The target is a DinB-like domain-containing protein from Paenibacillus, possibly a single domain of it. The site is a helical surface where Leu and Cys side chains lie among charged and polar ones.

Target sequence: MEAVHLEHEALKSFQIWRRWTIEALENADAGIVDTIPTGCNNSIRWHAGHLAVAWDRGIFQNVFREKRLPEHYASYFANGTGPSQWNGDAPALAEIITHLEEQLLVICEHMAGNWDQDLVNPFLQFTKASHMFFFLLSHEAMHLGQIRTFIKTLEASQPNPI

The starting design is a 94-residue minibinder: SAAQKAMTRFFTEKFVAYAGEVYRKGEAASPAVRARKRRLRDAFLDLLLAVDEEELVRVFRAIRADPEIAAILGLDDEDDDDDEEVVRRFASRA

Here is the predicted structure of the unmutated complex.
Amino acid sequence: MEAVHLEHEALKSFQIWRRWTIEALENADAGIVDTIPTGCNNSIRWHAGHLAVAWDRGIFQNVFREKRLPEHYASYFANGTGPSQWNGDAPALAEIITHLEEQLLVICEHMAGNWDQDLVNPFLQFTKASHMFFFLLSHEAMHLGQIRTFIKTLEASQPNPI
Amino acid sequence: SAAQKAMTRFFTEKFVAYAGEVYRKGEAASPAVRARKRRLRDAFLDLLLAVDEEELVRVFRAIRADPEIAAILGLDDEDDDDDEEVVRRFASRA
Repeated sequence: MEAVHLEHEALKSFQIWRRWTIEALENADAGIVDTIPTGCNNSIRWHAGHLAVAWDRGIFQNVFREKRLPEHYASYFANGTGPSQWNGDAPALAEIITHLEEQLLVICEHMAGNWDQDLVNPFLQFTKASHMFFFLLSHEAMHLGQIRTFIKTLEASQPNPI
Repeated sequence: SAAQKAMTRFFTEKFVAYAGEVYRKGEAASPAVRARKRRLRDAFLDLLLAVDEEELVRVFRAIRADPEIAAILGLDDEDDDDDEEVVRRFASRA
């Protein structure tokens, strides 16, 4: 299997998963995106922002030495944050979705031909851009699963109109 | 290829500008805008995965045949230019 073919399959996989993430978020009822389900620490809006931050840190910053998200995104959405720590000024879901849409193209454009590029900061046992990319793909799928579960559960729990 | 890299970079720059513009106008949730964004993303994937110059030209031709997408990408100003010639010009931008 040629390295170019494997790279294309990875990019196609990212396109599929991120498109599903965007669709789920676009179709989520505005009334539930900030609800924190019982037993959870985060909301749909937090998961959306977290995906944006994870890819910005893991690819743009750690491979290409770029920051493409607004300066304060990490303070709202990085690991160890949550909606309980926001002061009512966290980015709106519509803004986060715009960034996720941009990442879908820009990440692929950046990664093409650069899969063997060294990470600025090795992470776990990852030393190359390709290692980080595959980790982030799994990370995307995991958070989409949580987003979908939150949507399904919370919409089933919404009061019916009287 | 150099043409493909230059074309994908150009395309992403135009998409980022368009996405930002429609967001600032409050139009990002519009079904028509979402549909145009989906068409742009599909065209981008075809461009990204083109395996040779013939496929690259075919993808570019299809993009120019869609008037809304061509306008968003600024490609409706390419009067009667040959598609192969325009693709070749992208290679010189690399």

All structures and outcomes here are computed predictions, and none comes from an assay. Each design is compared with the baseline, the best design so far. Mutations are always in the binder.

The binder's first two helices form the interface. The target offers them a hydrophobic patch of Leu11, Leu104, Leu105 and Cys108, with Arg19, Glu26, Glu101 and Glu109 nearby.

Design 1 combines Leu49→Asn and Ile63→Ser. Leu49 rests against the target's His8 and Lys12, while Ile63 has no stable target contact. The pair is expected to hurt. Asn49 only grazes Lys12 and Gln15, so lost packing is a likely cost, though Ser63 could also affect the fold.

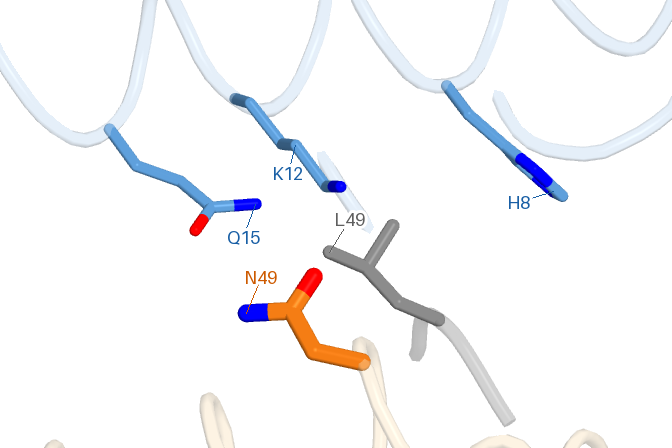
Leu49→Asn near His8, Lys12 and Gln15, with the old side chain gray, the new one orange and target residues blue. The close-ups each come from a single predicted structure, whose polar contacts are dashed; the text counts only contacts that most of the models share.

Design 2 makes Phe15→Arg and Arg34→Lys. Phe15 lies on the target's Glu101 and Leu105, and Arg34 forms a salt bridge with its Glu26. These mutations are expected to hurt badly. No reliable binding pose emerges. Lys preserves the charge at 34, so replacing a ring beside a leucine with a charged group seems the likelier cause.

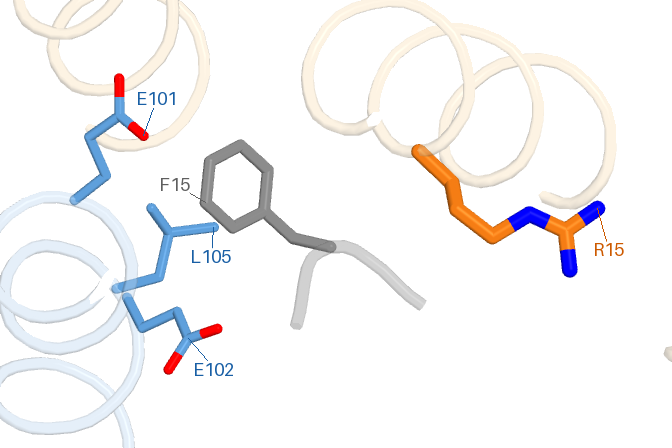
Phe15→Arg, overlaid on the baseline pose, near the target's Glu101, Glu102 and Leu105.

Design 3 pairs Lys37→Tyr, which replaces a salt bridge to the target's Glu101, with Leu49→Gln, at the contact with His8 and Lys12. The combination is expected to hurt greatly. Tyr37 hydrogen-bonds to Glu101 and Gln49 to His8, but the binder shifts. The new bonds apparently cannot replace a charge pair and hydrophobic packing.

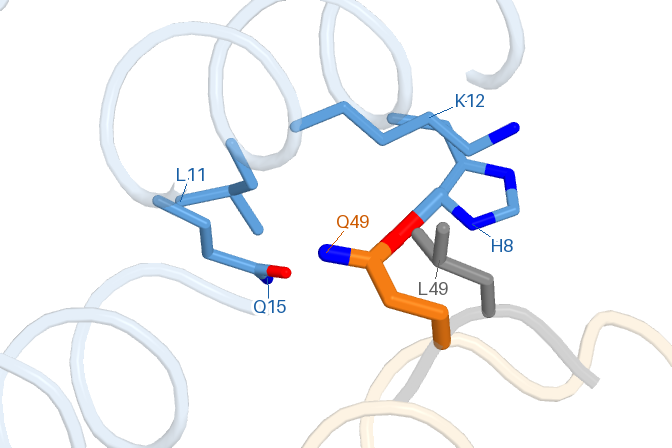
Leu49→Gln beside the target's His8, Leu11, Lys12 and Gln15.

Design 4 introduces Arg9→Trp and Arg41→Glu. Arg9 pairs with the target's Glu109. Arg41 pairs with Glu101 and touches Leu104 and Leu105, but sits near the like-charged Arg19. The changes are expected to hurt severely. Trp9 finds no lasting partner, and Glu41 pairs with Arg19 but now lies near Glu101. Reversing the charge probably just moves the repulsion.

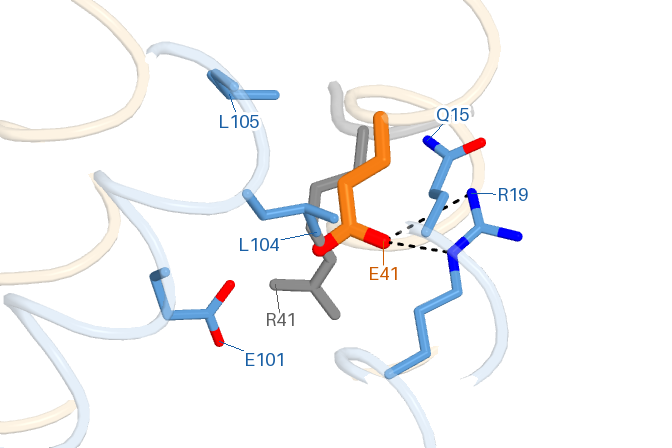
Arg41→Glu among the target's Arg19, Glu101, Leu104 and Leu105.

Design 5 tries Phe15→Trp and Arg41→Met. Both original residues touch the target's Glu101 and Leu105, and Arg41 also meets Arg19 and Leu104. Together the mutations are expected to hurt. Trp15 keeps the same partners, while Met41 packs on Glu101 and Leu104 without the salt bridge or charge conflict. The contacts do not reveal which change is responsible.

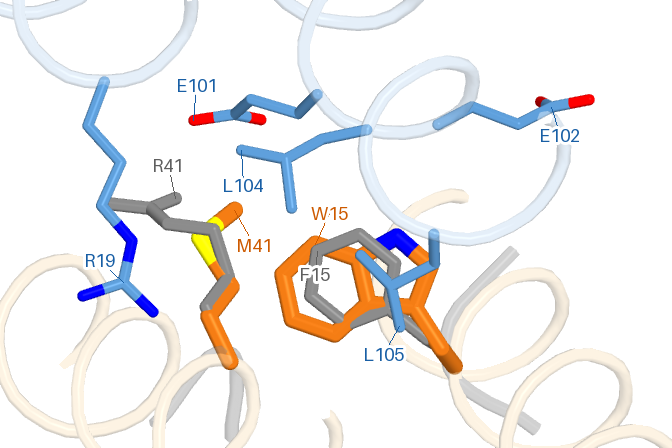
Phe15→Trp and Arg41→Met near the target's Arg19, Glu101, Leu104 and Leu105.

In design 6, Phe44→Tyr alters a ring lying on the target's Leu105 and Cys108, and Leu45→Val shortens a side chain touching Gln15. This is expected to hurt substantially. Tyr44 hydrogen-bonds to the Leu105 backbone but loses Cys108, and Val45 still touches Gln15. The hydroxyl may displace the ring, and β-branched Val is less suited to helices.

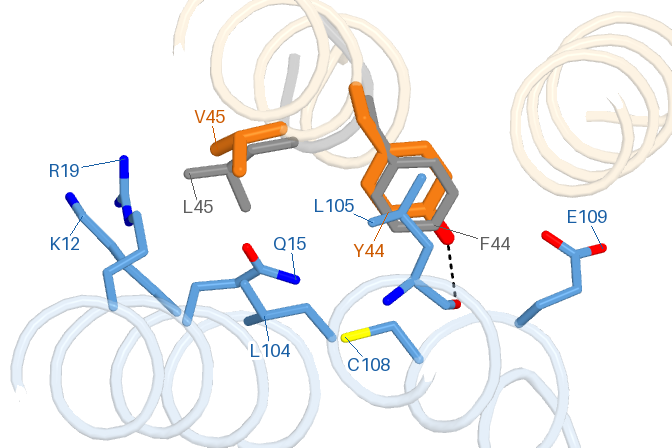
Phe44→Tyr and Leu45→Val near the target's Gln15, Leu105 and Cys108.

Design 7 makes Tyr23→Ser and Phe44→Val, removing rings that touch the target's Ala94 and Glu95, and Leu105 and Cys108, respectively. The smaller residues are expected to hurt. Ser23 has no steady partner and Val44 reaches only Leu105, so the binder probably covers too little surface.

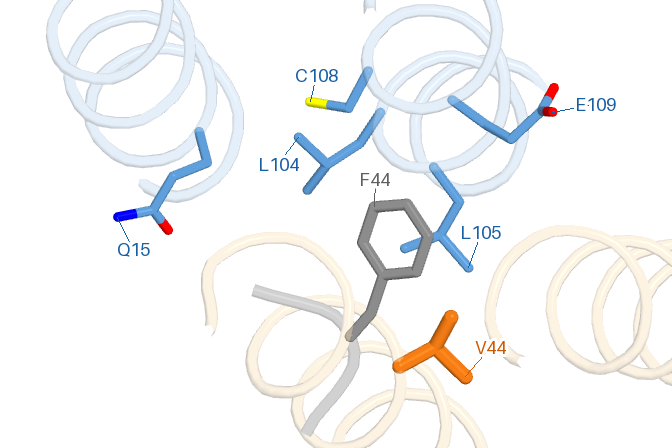
Phe44→Val beside the target's Leu104, Leu105 and Cys108.

Design 8 joins Phe15→Asn, at the contact with the target's Glu101 and Leu105, to Leu49→Ile, at His8 and Lys12. The pair is expected to hurt heavily. Again no dependable pose is found. Since Ile remains hydrophobic, suspicion falls mainly on the small, polar Asn15.

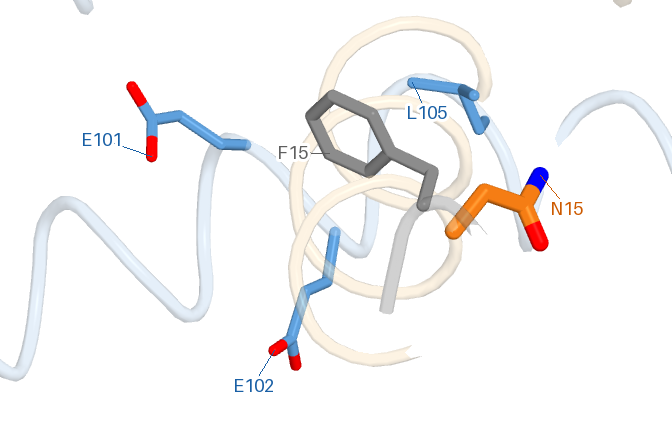
Phe15→Asn, overlaid on the baseline pose, near the target's Glu101, Glu102 and Leu105.

Design 9 carries Leu48→Ala and Leu49→Trp. Leu48 touches the target's Leu11 and Cys108, and Leu49 its His8 and Lys12. The mutations are expected to hurt a great deal. Trp49 spreads over His8, Leu11, Lys12 and Gln15, hydrogen-bonding to Gln15, but Ala48 loses its contacts and binder residues Phe11 and Thr12 lose Leu105 and Glu109. Bulk at one end may unsettle the first helix.

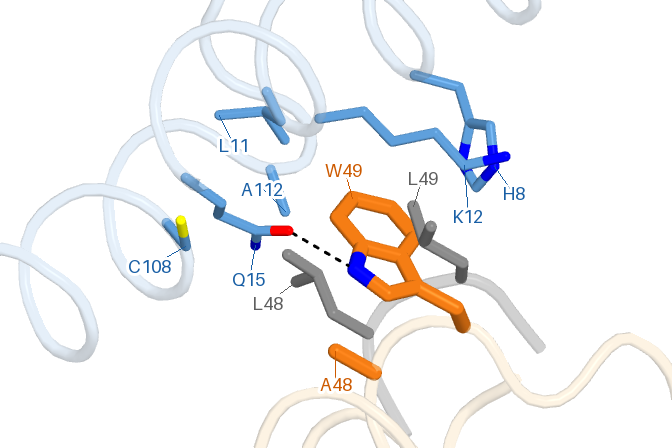
Leu48→Ala and Leu49→Trp near the target's His8, Leu11, Lys12, Gln15 and Cys108.

Design 10 tests Phe15→His, on the target's Glu101 and Leu105, with Asp42→Asn, at a salt bridge to Arg19. These are expected to hurt considerably. His15 keeps only Leu105, and Asn42 scarcely reaches Arg19. Similar shapes apparently do not make up for lost hydrophobicity and charge.

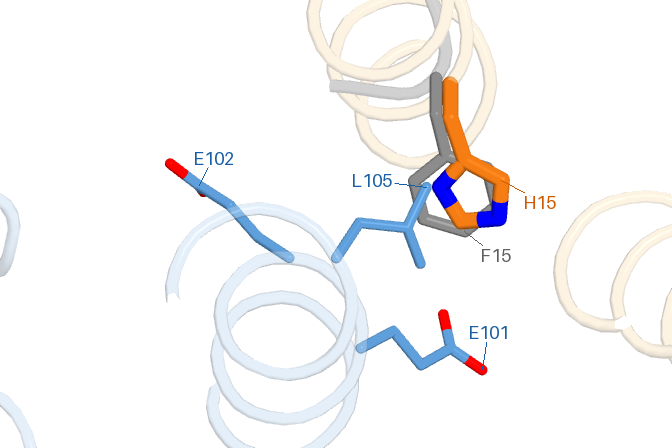
Phe15→His beside the target's Glu101, Glu102 and Leu105.

Design 11 makes Arg34→Phe, replacing the partner of the target's Glu26, and Leu48→Val, next to Leu11 and Cys108. This is expected to hurt badly. Phe34 only brushes Glu26, Val48 retains just Cys108, and the binder shifts. The lost salt bridge and Leu11 contact may both have helped position the second helix.

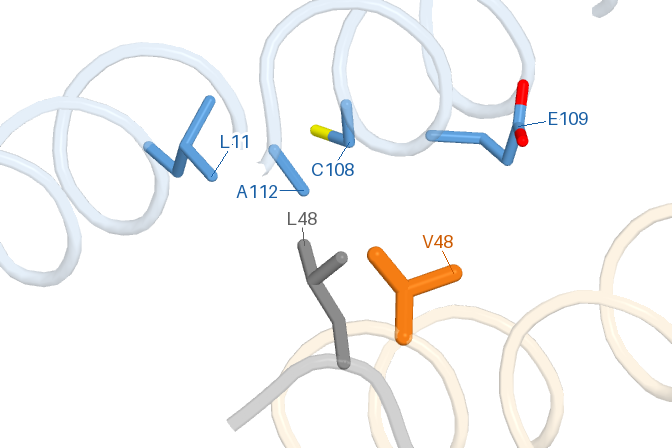
Leu48→Val near the target's Leu11, Cys108 and Glu109.

Design 12 pairs Arg41→Met with Glu84→Ala. Arg41 lies between the target's Arg19 and Glu101, against Leu104 and Leu105, while Glu84 has no stable target contact. The pair is expected to help, and both mutations enter the baseline. Met41 packs on Glu101 and Leu104, plausibly giving a flexible hydrophobic contact without repelling Arg19. Ala84 may contribute indirectly. The result also points to Trp15 as the likelier problem in design 5.

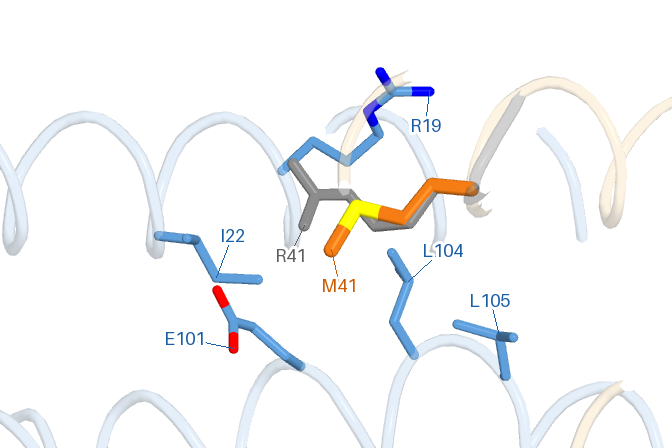
Arg41→Met among the target's Arg19, Ile22, Glu101, Leu104 and Leu105.

Design 13 adds Thr12→Lys and Tyr23→Ser to this baseline. Thr12 touches the target's Leu105, Val106 and Glu109, and Tyr23 its Ala94 and Glu95. The additions are expected to hurt greatly. Lys12 gains a salt bridge with Glu109 but loses Val106, Ser23 has no steady partner, and binder Phe44 leaves Cys108. The lost packing probably outweighs the new charge pair.

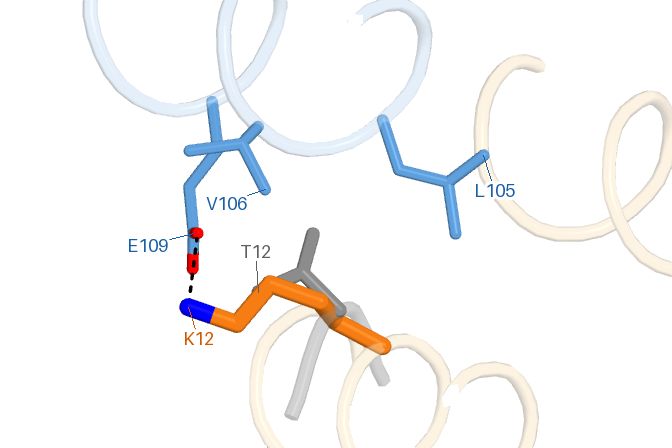
Thr12→Lys beside the target's Leu105, Val106 and Glu109.

Design 14 makes Met41→Leu, at the target's Glu101 and Leu104, and Phe44→His, at Leu105 and Cys108. These mutations are expected to hurt severely. Leu41 trades Glu101 for Leu105, while His44 leaves Cys108 and hydrogen-bonds to Glu109. A polar ring likely covers the hydrophobic patch poorly.

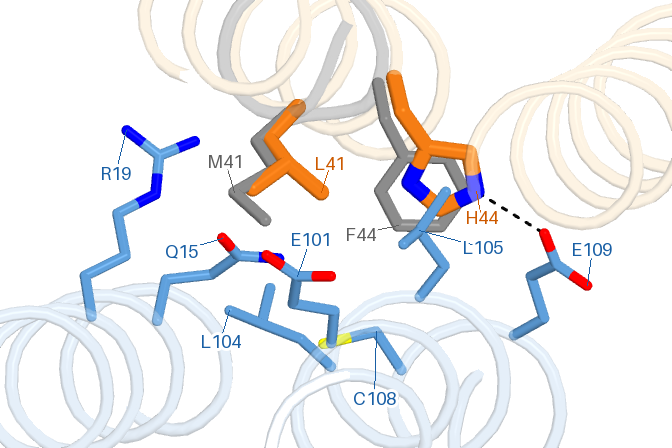
Met41→Leu and Phe44→His near the target's Glu101, Leu104, Leu105, Cys108 and Glu109.

Design 15 combines Tyr23→Arg, at the target's Ala94 and Glu95, with Leu45→Ile, at Gln15. The combination is expected to hurt substantially. Arg23 turns to Thr98 and pairs with Glu102. Ile45 keeps Gln15, but binder Met41 loses Leu104. Abandoning the tyrosine's contacts and adding β-branching at 45 could both be costly.

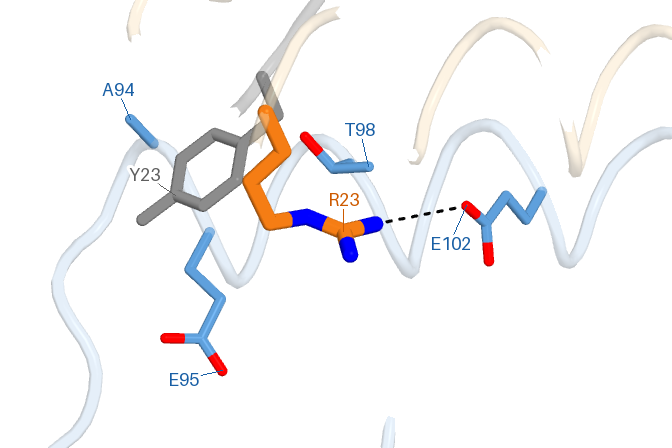
Tyr23→Arg near the target's Ala94, Glu95, Thr98 and Glu102.

Design 16 introduces Val16→Tyr and Ala19→Phe. Val16 touches the target's Glu102, and Ala19 only skims Thr98 and Glu102. The larger residues are expected to hurt heavily. Tyr16 keeps Glu102 and Phe19 reaches Glu101 and Leu105, but binder Phe15 loses Glu101 and Phe11 loses Leu105. The new rings seem to compete with existing ones.

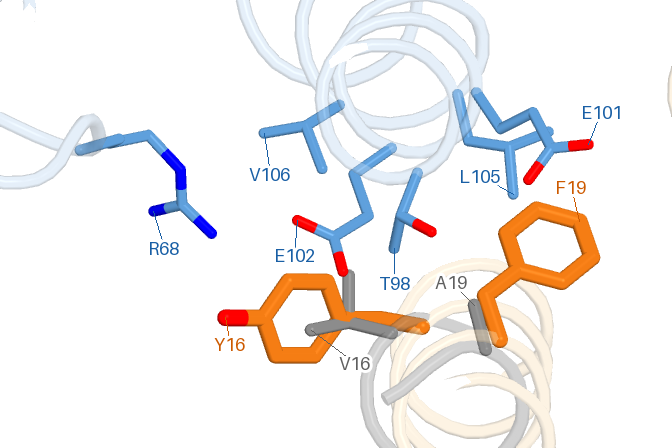
Val16→Tyr and Ala19→Phe near the target's Thr98, Glu101, Glu102 and Leu105.

Design 17 makes Met41→Phe, on the target's Glu101 and Leu104, and Phe44→Leu, on Leu105 and Cys108. Relocating the ring is expected to hurt a great deal. Phe41 adds Leu105, but Leu44 misses Cys108, and binder residues Phe11, Thr12 and Leu48 each lose a contact. Shape evidently matters here as well as hydrophobicity.

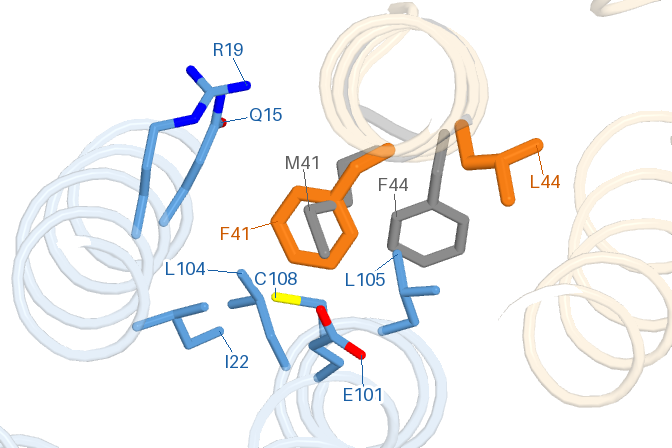
Met41→Phe and Phe44→Leu near the target's Glu101, Leu104, Leu105 and Cys108.

Design 18 pairs Leu48→Thr with Asp80→Gly. Leu48 touches the target's Leu11 and Cys108, while Asp80 lies in a loop with no stable target contact. The mutations are expected to help, and both are kept. Thr48 retains Leu11 and hydrogen-bonds to Gln15, and binder Phe44 extends onto Gln15 and Leu104. Neither Ala nor Val could offer that hydroxyl, which may explain the difference, although Gly80's share is unknown.

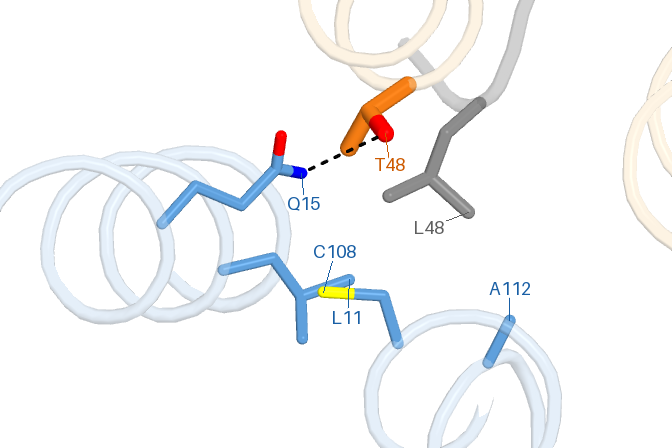
Leu48→Thr beside the target's Leu11, Gln15 and Cys108.

Design 18 is the best overall. It carries Arg41→Met, Leu48→Thr, Asp80→Gly and Glu84→Ala, has a confidently modelled interface, and is predicted to improve on the start.

Final sequence: SAAQKAMTRFFTEKFVAYAGEVYRKGEAASPAVRARKRRLMDAFLDLTLAVDEEELVRVFRAIRADPEIAAILGLDDEDGDDDAEVVRRFASRA

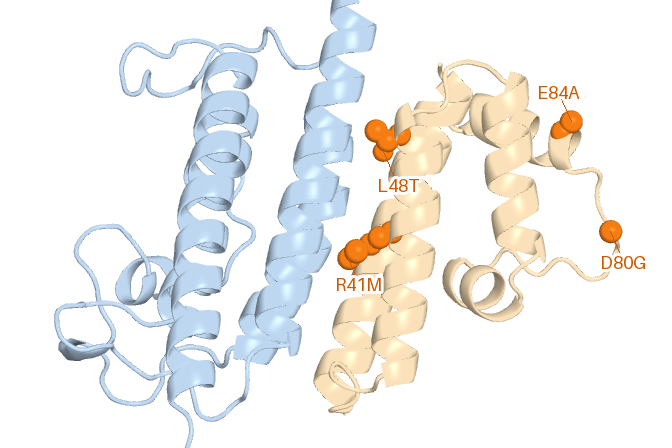
The final complex, with the target pale blue, the binder pale orange and the mutated side chains as orange spheres.

Because every design changes two residues, lessons about single positions are inferences. The predictions favor Phe at binder positions 15 and 44, covering the target's Leu105, with Phe44 also reaching Cys108. Every design replacing either fares worse. They favor flexible, uncharged Met at 41 between the target's Arg19 and Glu101, and Thr at 48, able both to touch Leu11 and to hydrogen-bond to Gln15.

Around this center, they favor keeping the binder's Tyr23, Leu45 and Leu49 for packing, and compact residues at 12, 16 and 19. Complementary charges complete the rim: binder Arg9, Arg34, Lys37 and Asp42 pair with target Glu109, Glu26, Glu101 and Arg19, respectively. The predictions disfavor neutralizing those pairs, crowding the first helix with extra rings, and accepting a new polar bond at the cost of the phenylalanines' packing.